# A minibinder against the N-acetyltransferase domain of SpsD

The target was the N-acetyltransferase domain of SpsD, a spore coat polysaccharide biosynthesis protein from Bacillus subtilis. The site comprised target strands available for backbone pairing, flanked by helices and loops.

Target sequence: FELGPPEPGDTEAICELARDSFTKSRYFQDPHLSRDAANEIFQEWTRNNLNGRAAVNIVAKHNGEVIGYLQGLSRDDECILDLMAVKPGFEGKRIAFHLLANLIEQPETQKHRTVTAGTQLHNVRAIRLYERMGFTAEQSYYYYHIWPGKEAK

Starting binder, 88 residues: MSDKKKFTMNFESYASIDASDVSGPPVELSPDDEYSLDIDRENNTLTITLPSGEEVIITGDNLSDLMDLIEENSDVPSVYEIDPADDN

Computed backbone of the complex, before any changes:
Amino acid sequence: FELGPPEPGDTEAICELARDSFTKSRYFQDPHLSRDAANEIFQEWTRNNLNGRAAVNIVAKHNGEVIGYLQGLSRDDECILDLMAVKPGFEGKRIAFHLLANLIEQPETQKHRTVTAGTQLHNVRAIRLYERMGFTAEQSYYYYHIWPGKEAK
Amino acid sequence: MSDKKKFTMNFESYASIDASDVSGPPVELSPDDEYSLDIDRENNTLTITLPSGEEVIITGDNLSDLMDLIEENSDVPSVYEIDPADDN
């Protein structure tokens, strides 16, 4: 497979991959959100990153097909791994490892002393990847979703 | 010898709170966002000031349970610092 920056024709394939790639996230896990709402959240999140929110965008391709991507943010003193996904059926080919290694080597990432990733305690696969790449755990924090009694659908 | 680049992971948990007996818009409170909370237990009012300066006001009879949950999790010092592990 090949790694490189996104091309204009990649946007829809990347966004389509995003729709179902984050099922361990709070937006898929919260029962107040429909599957369709969660799909749209990540599609738009990924599109916003492509449209300038992310300082780094990396795409993995196999025979011209998008099979993975990574988006990194530049914030103050750190690079933040915001979103990373690998297409189903391409797990175990170390695509996530190579995406992350490429992010770390990017000139934009090298401007910062810290590379930070967030994850969920139940995401064992991601924990193992980050540990292998030299990430150490630092802190834990909560997001709160508050659902008042109207228009909750 | 160059300083080693720091690689950190943070654990993201969430609490989904069904506040069907209070009124207001759905809200996400993030530890990373610049918002403030004003908890008024006497008047059963929670005021959230968003980074934009906009105020979101939540009122209701069962609001004290939500306030207790928020205070428990926002006031957890070194003891609640858990051995973390994982991914976005």

The binder's first strand paired with the target along Arg113 to Thr119 and Thr136 to Trp147. Structures and outcomes alike were computed, with no laboratory measurement behind them. Each step modified the best design so far. Below, residues spelled out in full belong to the binder, and three-letter names belong to the target.

## The strands and their surroundings

The first step changed isoleucine 17 to histidine and aspartate 86 to glutamate. The isoleucine had paired through its backbone with His145 and Trp147, while the aspartate had no lasting contact. Predicted binding was about the same, and neither change was kept. The variant could not be placed reliably, so its contacts remained unknown.

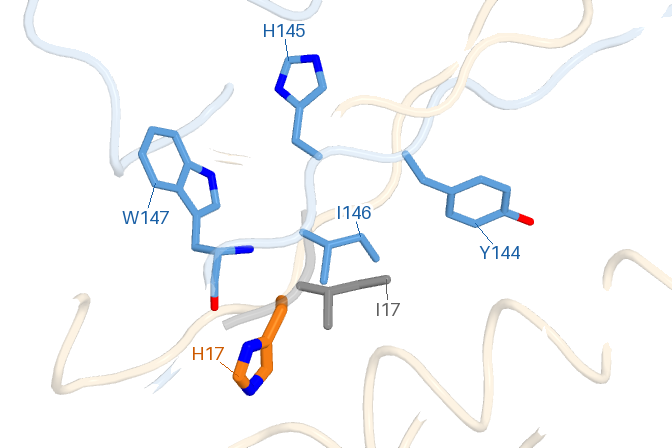
Isoleucine 17 to histidine near His145 and Trp147, with the old side chain gray, the new one orange and target residues blue. Only one of the repeated predictions is pictured each time, with dashes for its possible hydrogen bonds; only those that persist from model to model count as bonds in the text.

Next came proline 26 to leucine and serine 74 to alanine, both in loops. The proline had rested on Trp147, and the serine had grazed Tyr144. This variant was predicted to bind worse and was dropped. Its pose was uncertain, though losing the rigid proline may have loosened the loop.

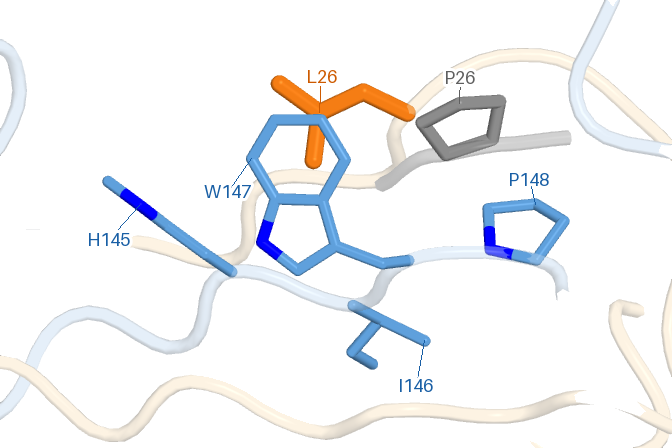
Proline 26 to leucine beside Trp147 and Pro148.

Phenylalanine 7 to tryptophan was paired with serine 20 to histidine. The phenylalanine, in the first strand, had lain against Ile104, Val115 and Phe135, while the serine had skimmed Trp147 to Gly149. Predicted binding hardly moved, so the starting design stayed. Tryptophan kept the old contacts and reached Met133 and Gly134, and histidine found no steady partner. The larger ring apparently fitted without clear benefit.

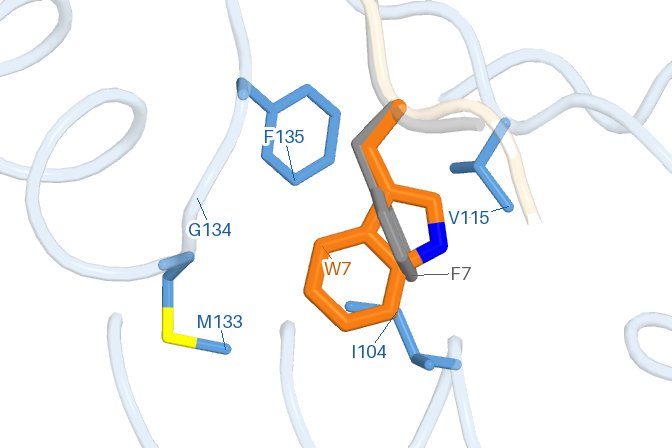
Phenylalanine 7 to tryptophan among Ile104, Val115, Met133 and Phe135.

Asparagine 88 to leucine altered the binder's C-terminus, which had no regular contact with the target. The variant was predicted to bind about equally well and was not retained. Leucine also stayed clear, which probably explained the indifference.

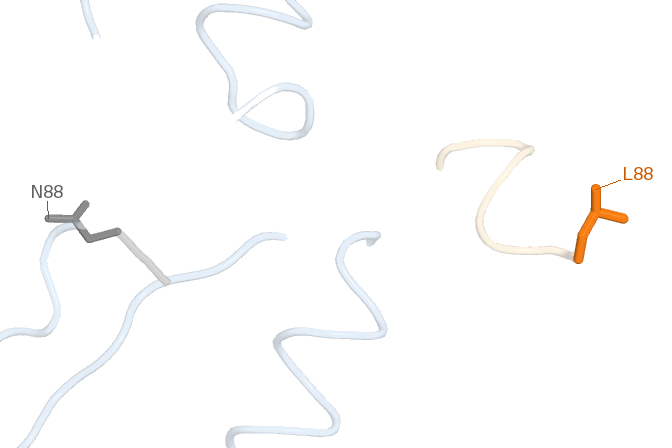
Asparagine 88 to leucine, with the old binder laid onto the new pose and no target residue near enough to draw.

Valine 27 to glutamate affected the third strand, where the valine's backbone had paired with Ile146. Predicted binding worsened, and valine stayed. No dependable pose emerged, but a charge may have been unwelcome beside the nonpolar Ile146.

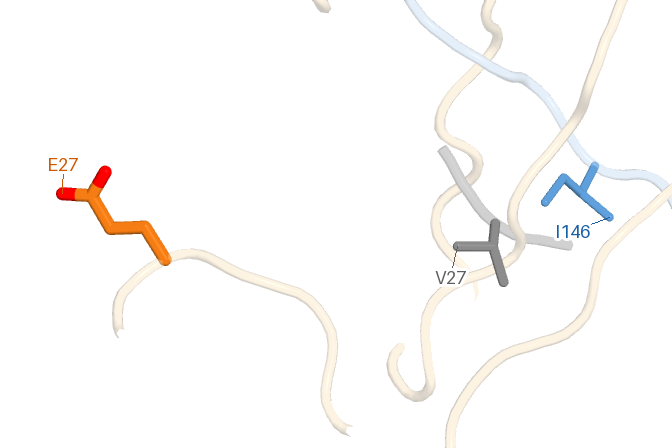
Valine 27 to glutamate beside Ile146, with the variant laid onto the earlier pose.

## The first strand and the binder's loops

The next step combined phenylalanine 7 to arginine with asparagine 10 to glutamine. The phenylalanine had occupied the patch around Ile104 and Phe135. The asparagine had touched Gln139 and Tyr141 and hydrogen-bonded to the Gln139 backbone. The pair was predicted to bind better, and this became the best design so far.

Arginine lay along Ile104, Gly134 and Phe135 and bonded to the Met133 backbone. Glutamine touched Thr116 and Tyr141 but lacked the Gln139 bond. Elsewhere, tyrosine 35 came against Tyr144. A long chain with a polar tip plausibly suited a nonpolar patch edged by backbone carbonyls, although neither change was tested alone.

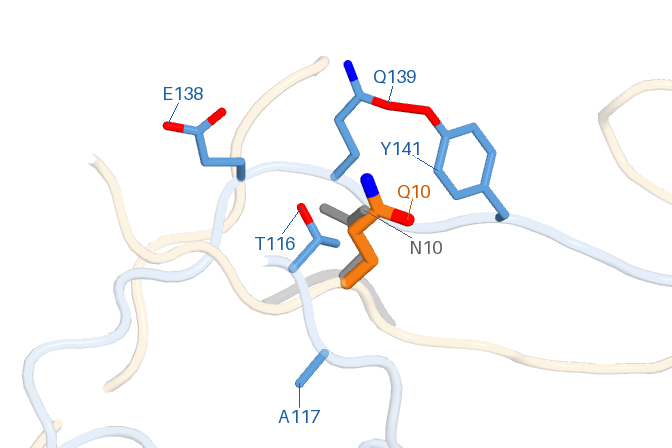
Asparagine 10 to glutamine among Thr116, Gln139 and Tyr141.

Tyrosine 35 to valine then replaced the loop residue lying on Tyr144. The variant was predicted to bind worse and was set aside. Its placement was unreliable, but a short, branched side chain may have been unable to reproduce the aromatic contact.

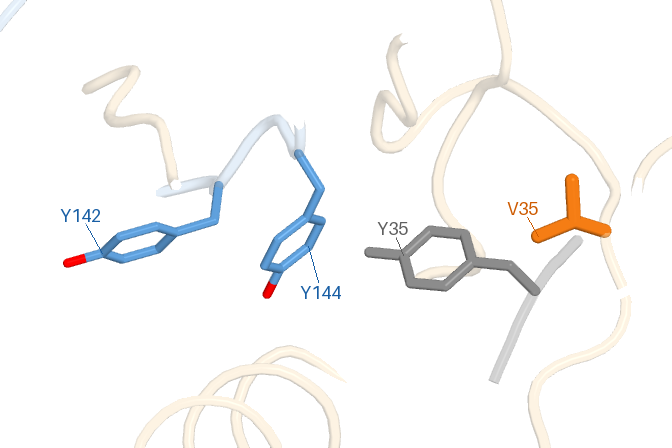
Tyrosine 35 to valine near Tyr142 and Tyr144.

Four strand changes came together: phenylalanine 11 to isoleucine, isoleucine 17 to glycine, aspartate 18 to serine and glutamate 28 to isoleucine. The phenylalanine had nestled among Thr119, Leu121, Ile127 and Ala137, and the isoleucine against Tyr144 and Ile146. The aspartate had bonded to His32, and the glutamate had formed a salt bridge with Arg26. Predicted binding was far worse, and all four were discarded. Without a trustworthy pose the cause was unclear, though both packing and polar bonds probably suffered.

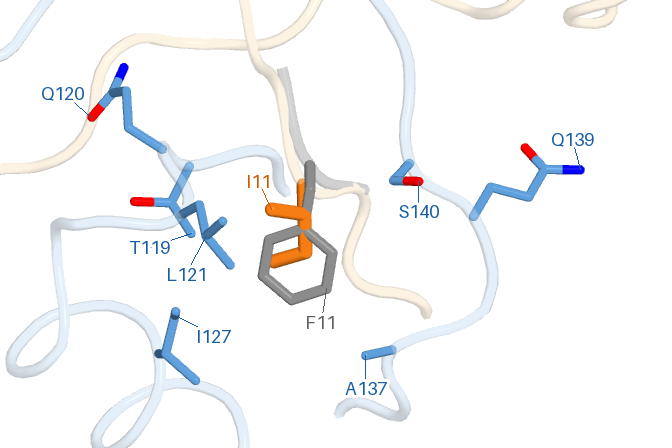
Phenylalanine 11 to isoleucine among Thr119, Leu121, Ile127 and Ala137.

Lysine 4 to glutamate and alanine 19 to valine altered the loops at either end of the first strand. The lysine had brushed Arg113, and the alanine's backbone had bonded to Trp147 and Gly149. The variant, predicted to bind worse, was not kept. The model gave no firm pose, so crowding by valine remained only a guess.

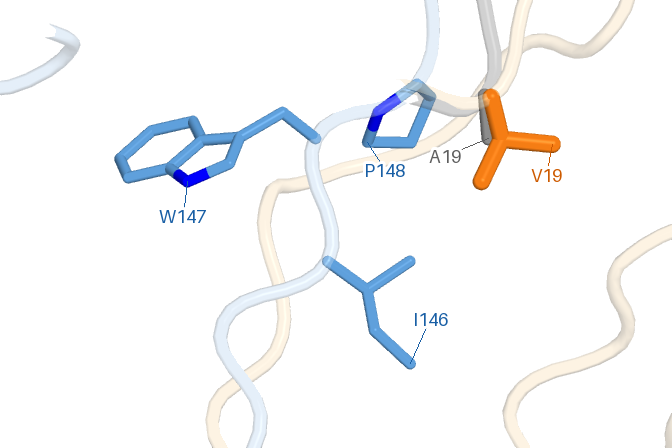
Alanine 19 to valine beside Ile146, Trp147 and Pro148.

## The C-terminal segment and the paired strands

Aspartate 83 to phenylalanine changed a loop residue that had no steady hold on the target. This design was predicted to bind far better and was carried forward. The pose shifted, with the new ring resting on His145 and Trp147 and its backbone pairing with Ile146. Exchanging a carboxylate for an aromatic ring likely let this segment anchor against the target's own rings. As the only change, it could be credited with the gain.

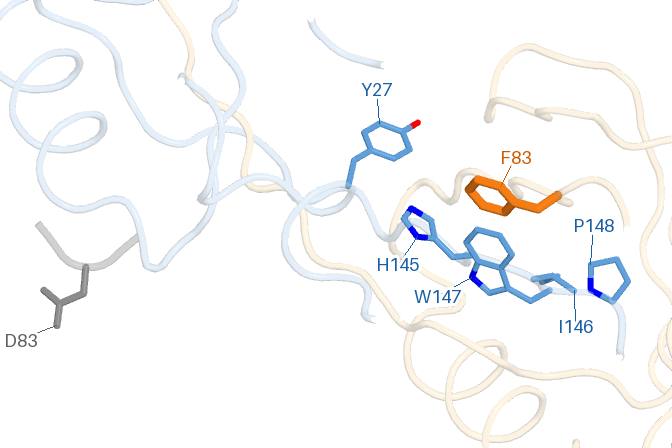
Aspartate 83 to phenylalanine near Tyr27, His145 and Trp147, with the old binder laid onto the new pose.

In the first strand, methionine 9 to histidine replaced a side chain lying against Tyr130, Glu131 and Phe135 to Ala137. Binding was predicted to be worse, so methionine remained. Histidine kept those neighbors and added hydrogen bonds to Glu131 and the Ala137 backbone. The contacts did not explain the loss, though stripping water from a polar ring may have cost more than the bonds repaid.

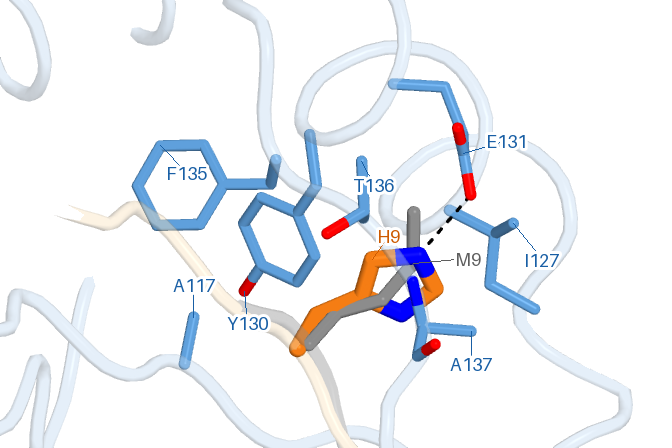
Methionine 9 to histidine among Tyr130, Glu131, Phe135 and Ala137.

Another step joined lysine 6 to leucine, serine 16 to lysine, alanine 19 to glutamate and asparagine 73 to valine. The serine had hydrogen-bonded to Asp30, His32 and Trp147. Lysine 6 had paired with Arg113 and Val115, the alanine with Trp147 and Gly149, and the helical asparagine had touched Tyr142. The set was predicted to bind worse and was dropped. Positions 6 and 73 kept their partners, but lysine 16 merely leaned on Pro31 and glutamate 19 lost the backbone pairing. The missing hydrogen bonds were a likely cause.

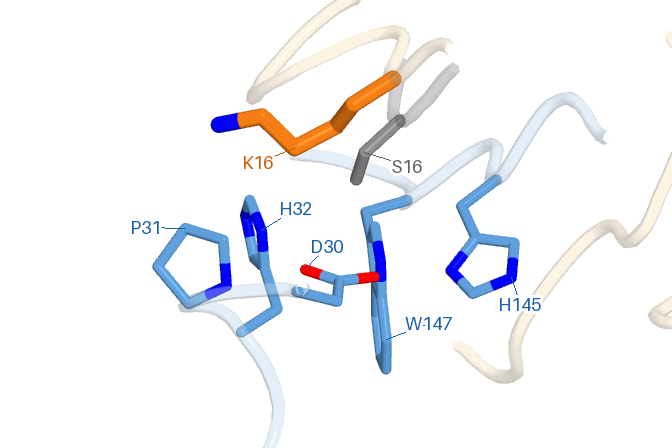
Serine 16 to lysine near Asp30, Pro31, His32 and Trp147.

Arginine 7 to lysine and glutamine 10 to asparagine were combined with tyrosine 80 to tryptophan and isoleucine 82 to threonine in the seventh strand. The arginine had bonded to the Met133 backbone, and the glutamine had touched Thr116, Gln139 and Tyr141. The tyrosine had rested on Tyr144, and the isoleucine on Ile146. Predicted binding improved, and all four changes were kept.

Lysine preserved the Met133 bond, and asparagine restored the bond to Gln139. Tryptophan spanned Tyr144 and Ile146, while threonine met Pro148. The broader ring and recovered bond may both have helped, but their shares could not be separated.

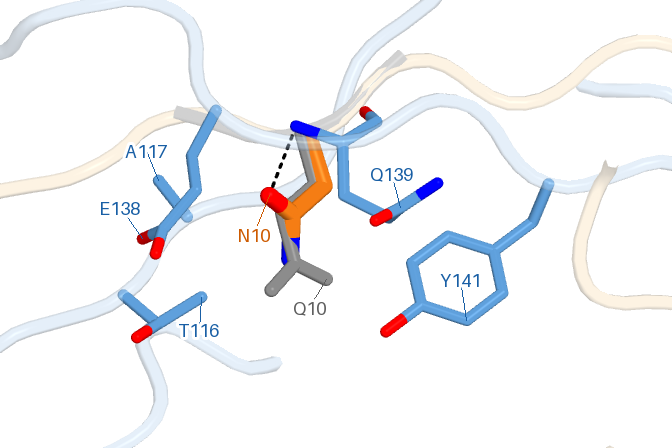
Glutamine 10 to asparagine among Thr116, Gln139 and Tyr141.

Then came lysine 6 to tyrosine, isoleucine 17 to tyrosine, isoleucine 70 to phenylalanine and threonine 82 to lysine. Lysine 6 had formed a salt bridge with Glu138, and the others had touched Ile146, Tyr144 and Pro148, respectively. The variant was predicted to bind far worse and was rejected. In a shifted pose, phenylalanine 70 still met Tyr144, but the salt bridge and the packing at positions 17 and 82 were gone. Backbone pairing survived at positions 6 and 17, suggesting that it could not compensate.

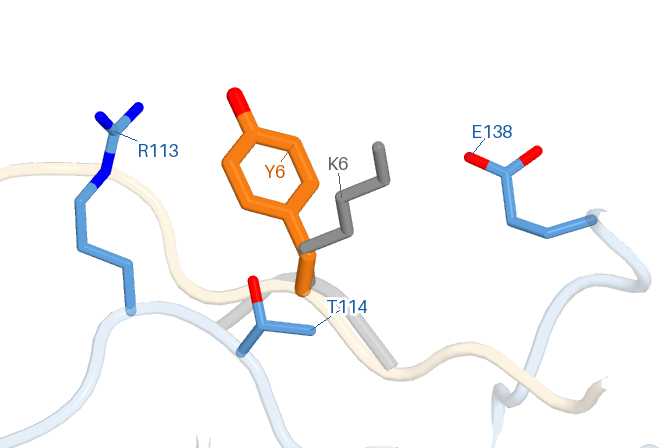
Lysine 6 to tyrosine beside Arg113, Thr114 and Glu138.

Phenylalanine 11 to proline and glutamate 12 to proline accompanied aspartate 18 to glutamate and asparagine 73 to histidine. The backbone at position 11 had paired with Gln139 and Tyr141, and that at 12 with Thr119. The aspartate had bonded to His32, and the asparagine had touched Tyr142. The prediction was for far worse binding, and nothing was retained. Both prolines lost the strand pairing, glutamate 18 touched His32 without bonding, and histidine 73 stayed on Tyr142. Proline lacks a backbone amide hydrogen, so a disrupted sheet was the likeliest cause.

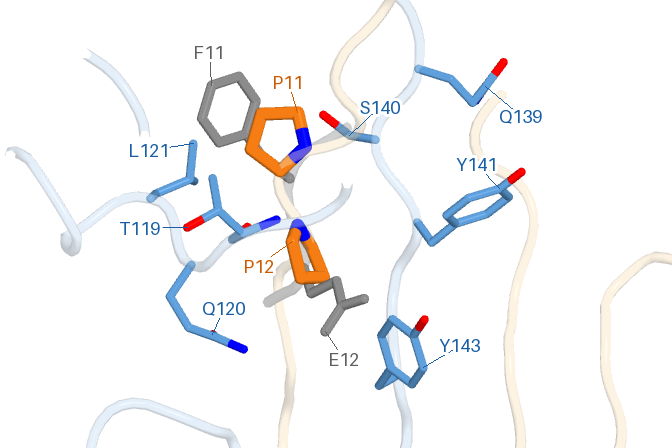
Phenylalanine 11 to proline and glutamate 12 to proline near Thr119, Leu121, Tyr141 and Tyr143.

## The interface as a whole

The best design overall carried lysine 7, tryptophan 80, threonine 82 and phenylalanine 83, with asparagine again at position 10. It was predicted to bind far better than the start, with a confidently modelled interface.

Final sequence: MSDKKKKTMNFESYASIDASDVSGPPVELSPDDEYSLDIDRENNTLTITLPSGEEVIITGDNLSDLMDLIEENSDVPSVWETFPADDN

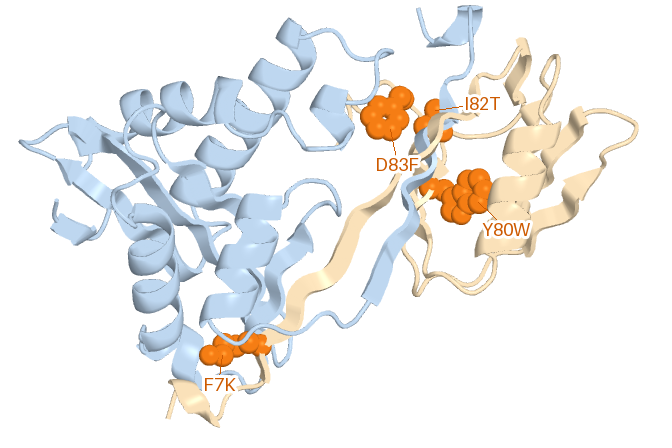
The final complex, with the target pale blue, the binder pale orange and side chains that differ from the start as orange spheres.

The predictions favored backbone pairing along binder positions 6 to 19, joined by positions 77 to 83 running beside Tyr142 to Ile146. The clearest side-chain preference was an aromatic ring at 83, against Tyr27, His145 and Trp147. Flexible, nonpolar methionine was preferred to histidine at 9. Grouped changes suggested, less firmly, a long basic residue at 7, phenylalanine at 11, a small hydrogen-bonding residue at 16, isoleucine at 17 and a broad ring at 80. The predictions argued against proline or glycine within the first strand, a negative charge at 27, and changes that gave up the polar bonds to Asp30, His32 or Glu138.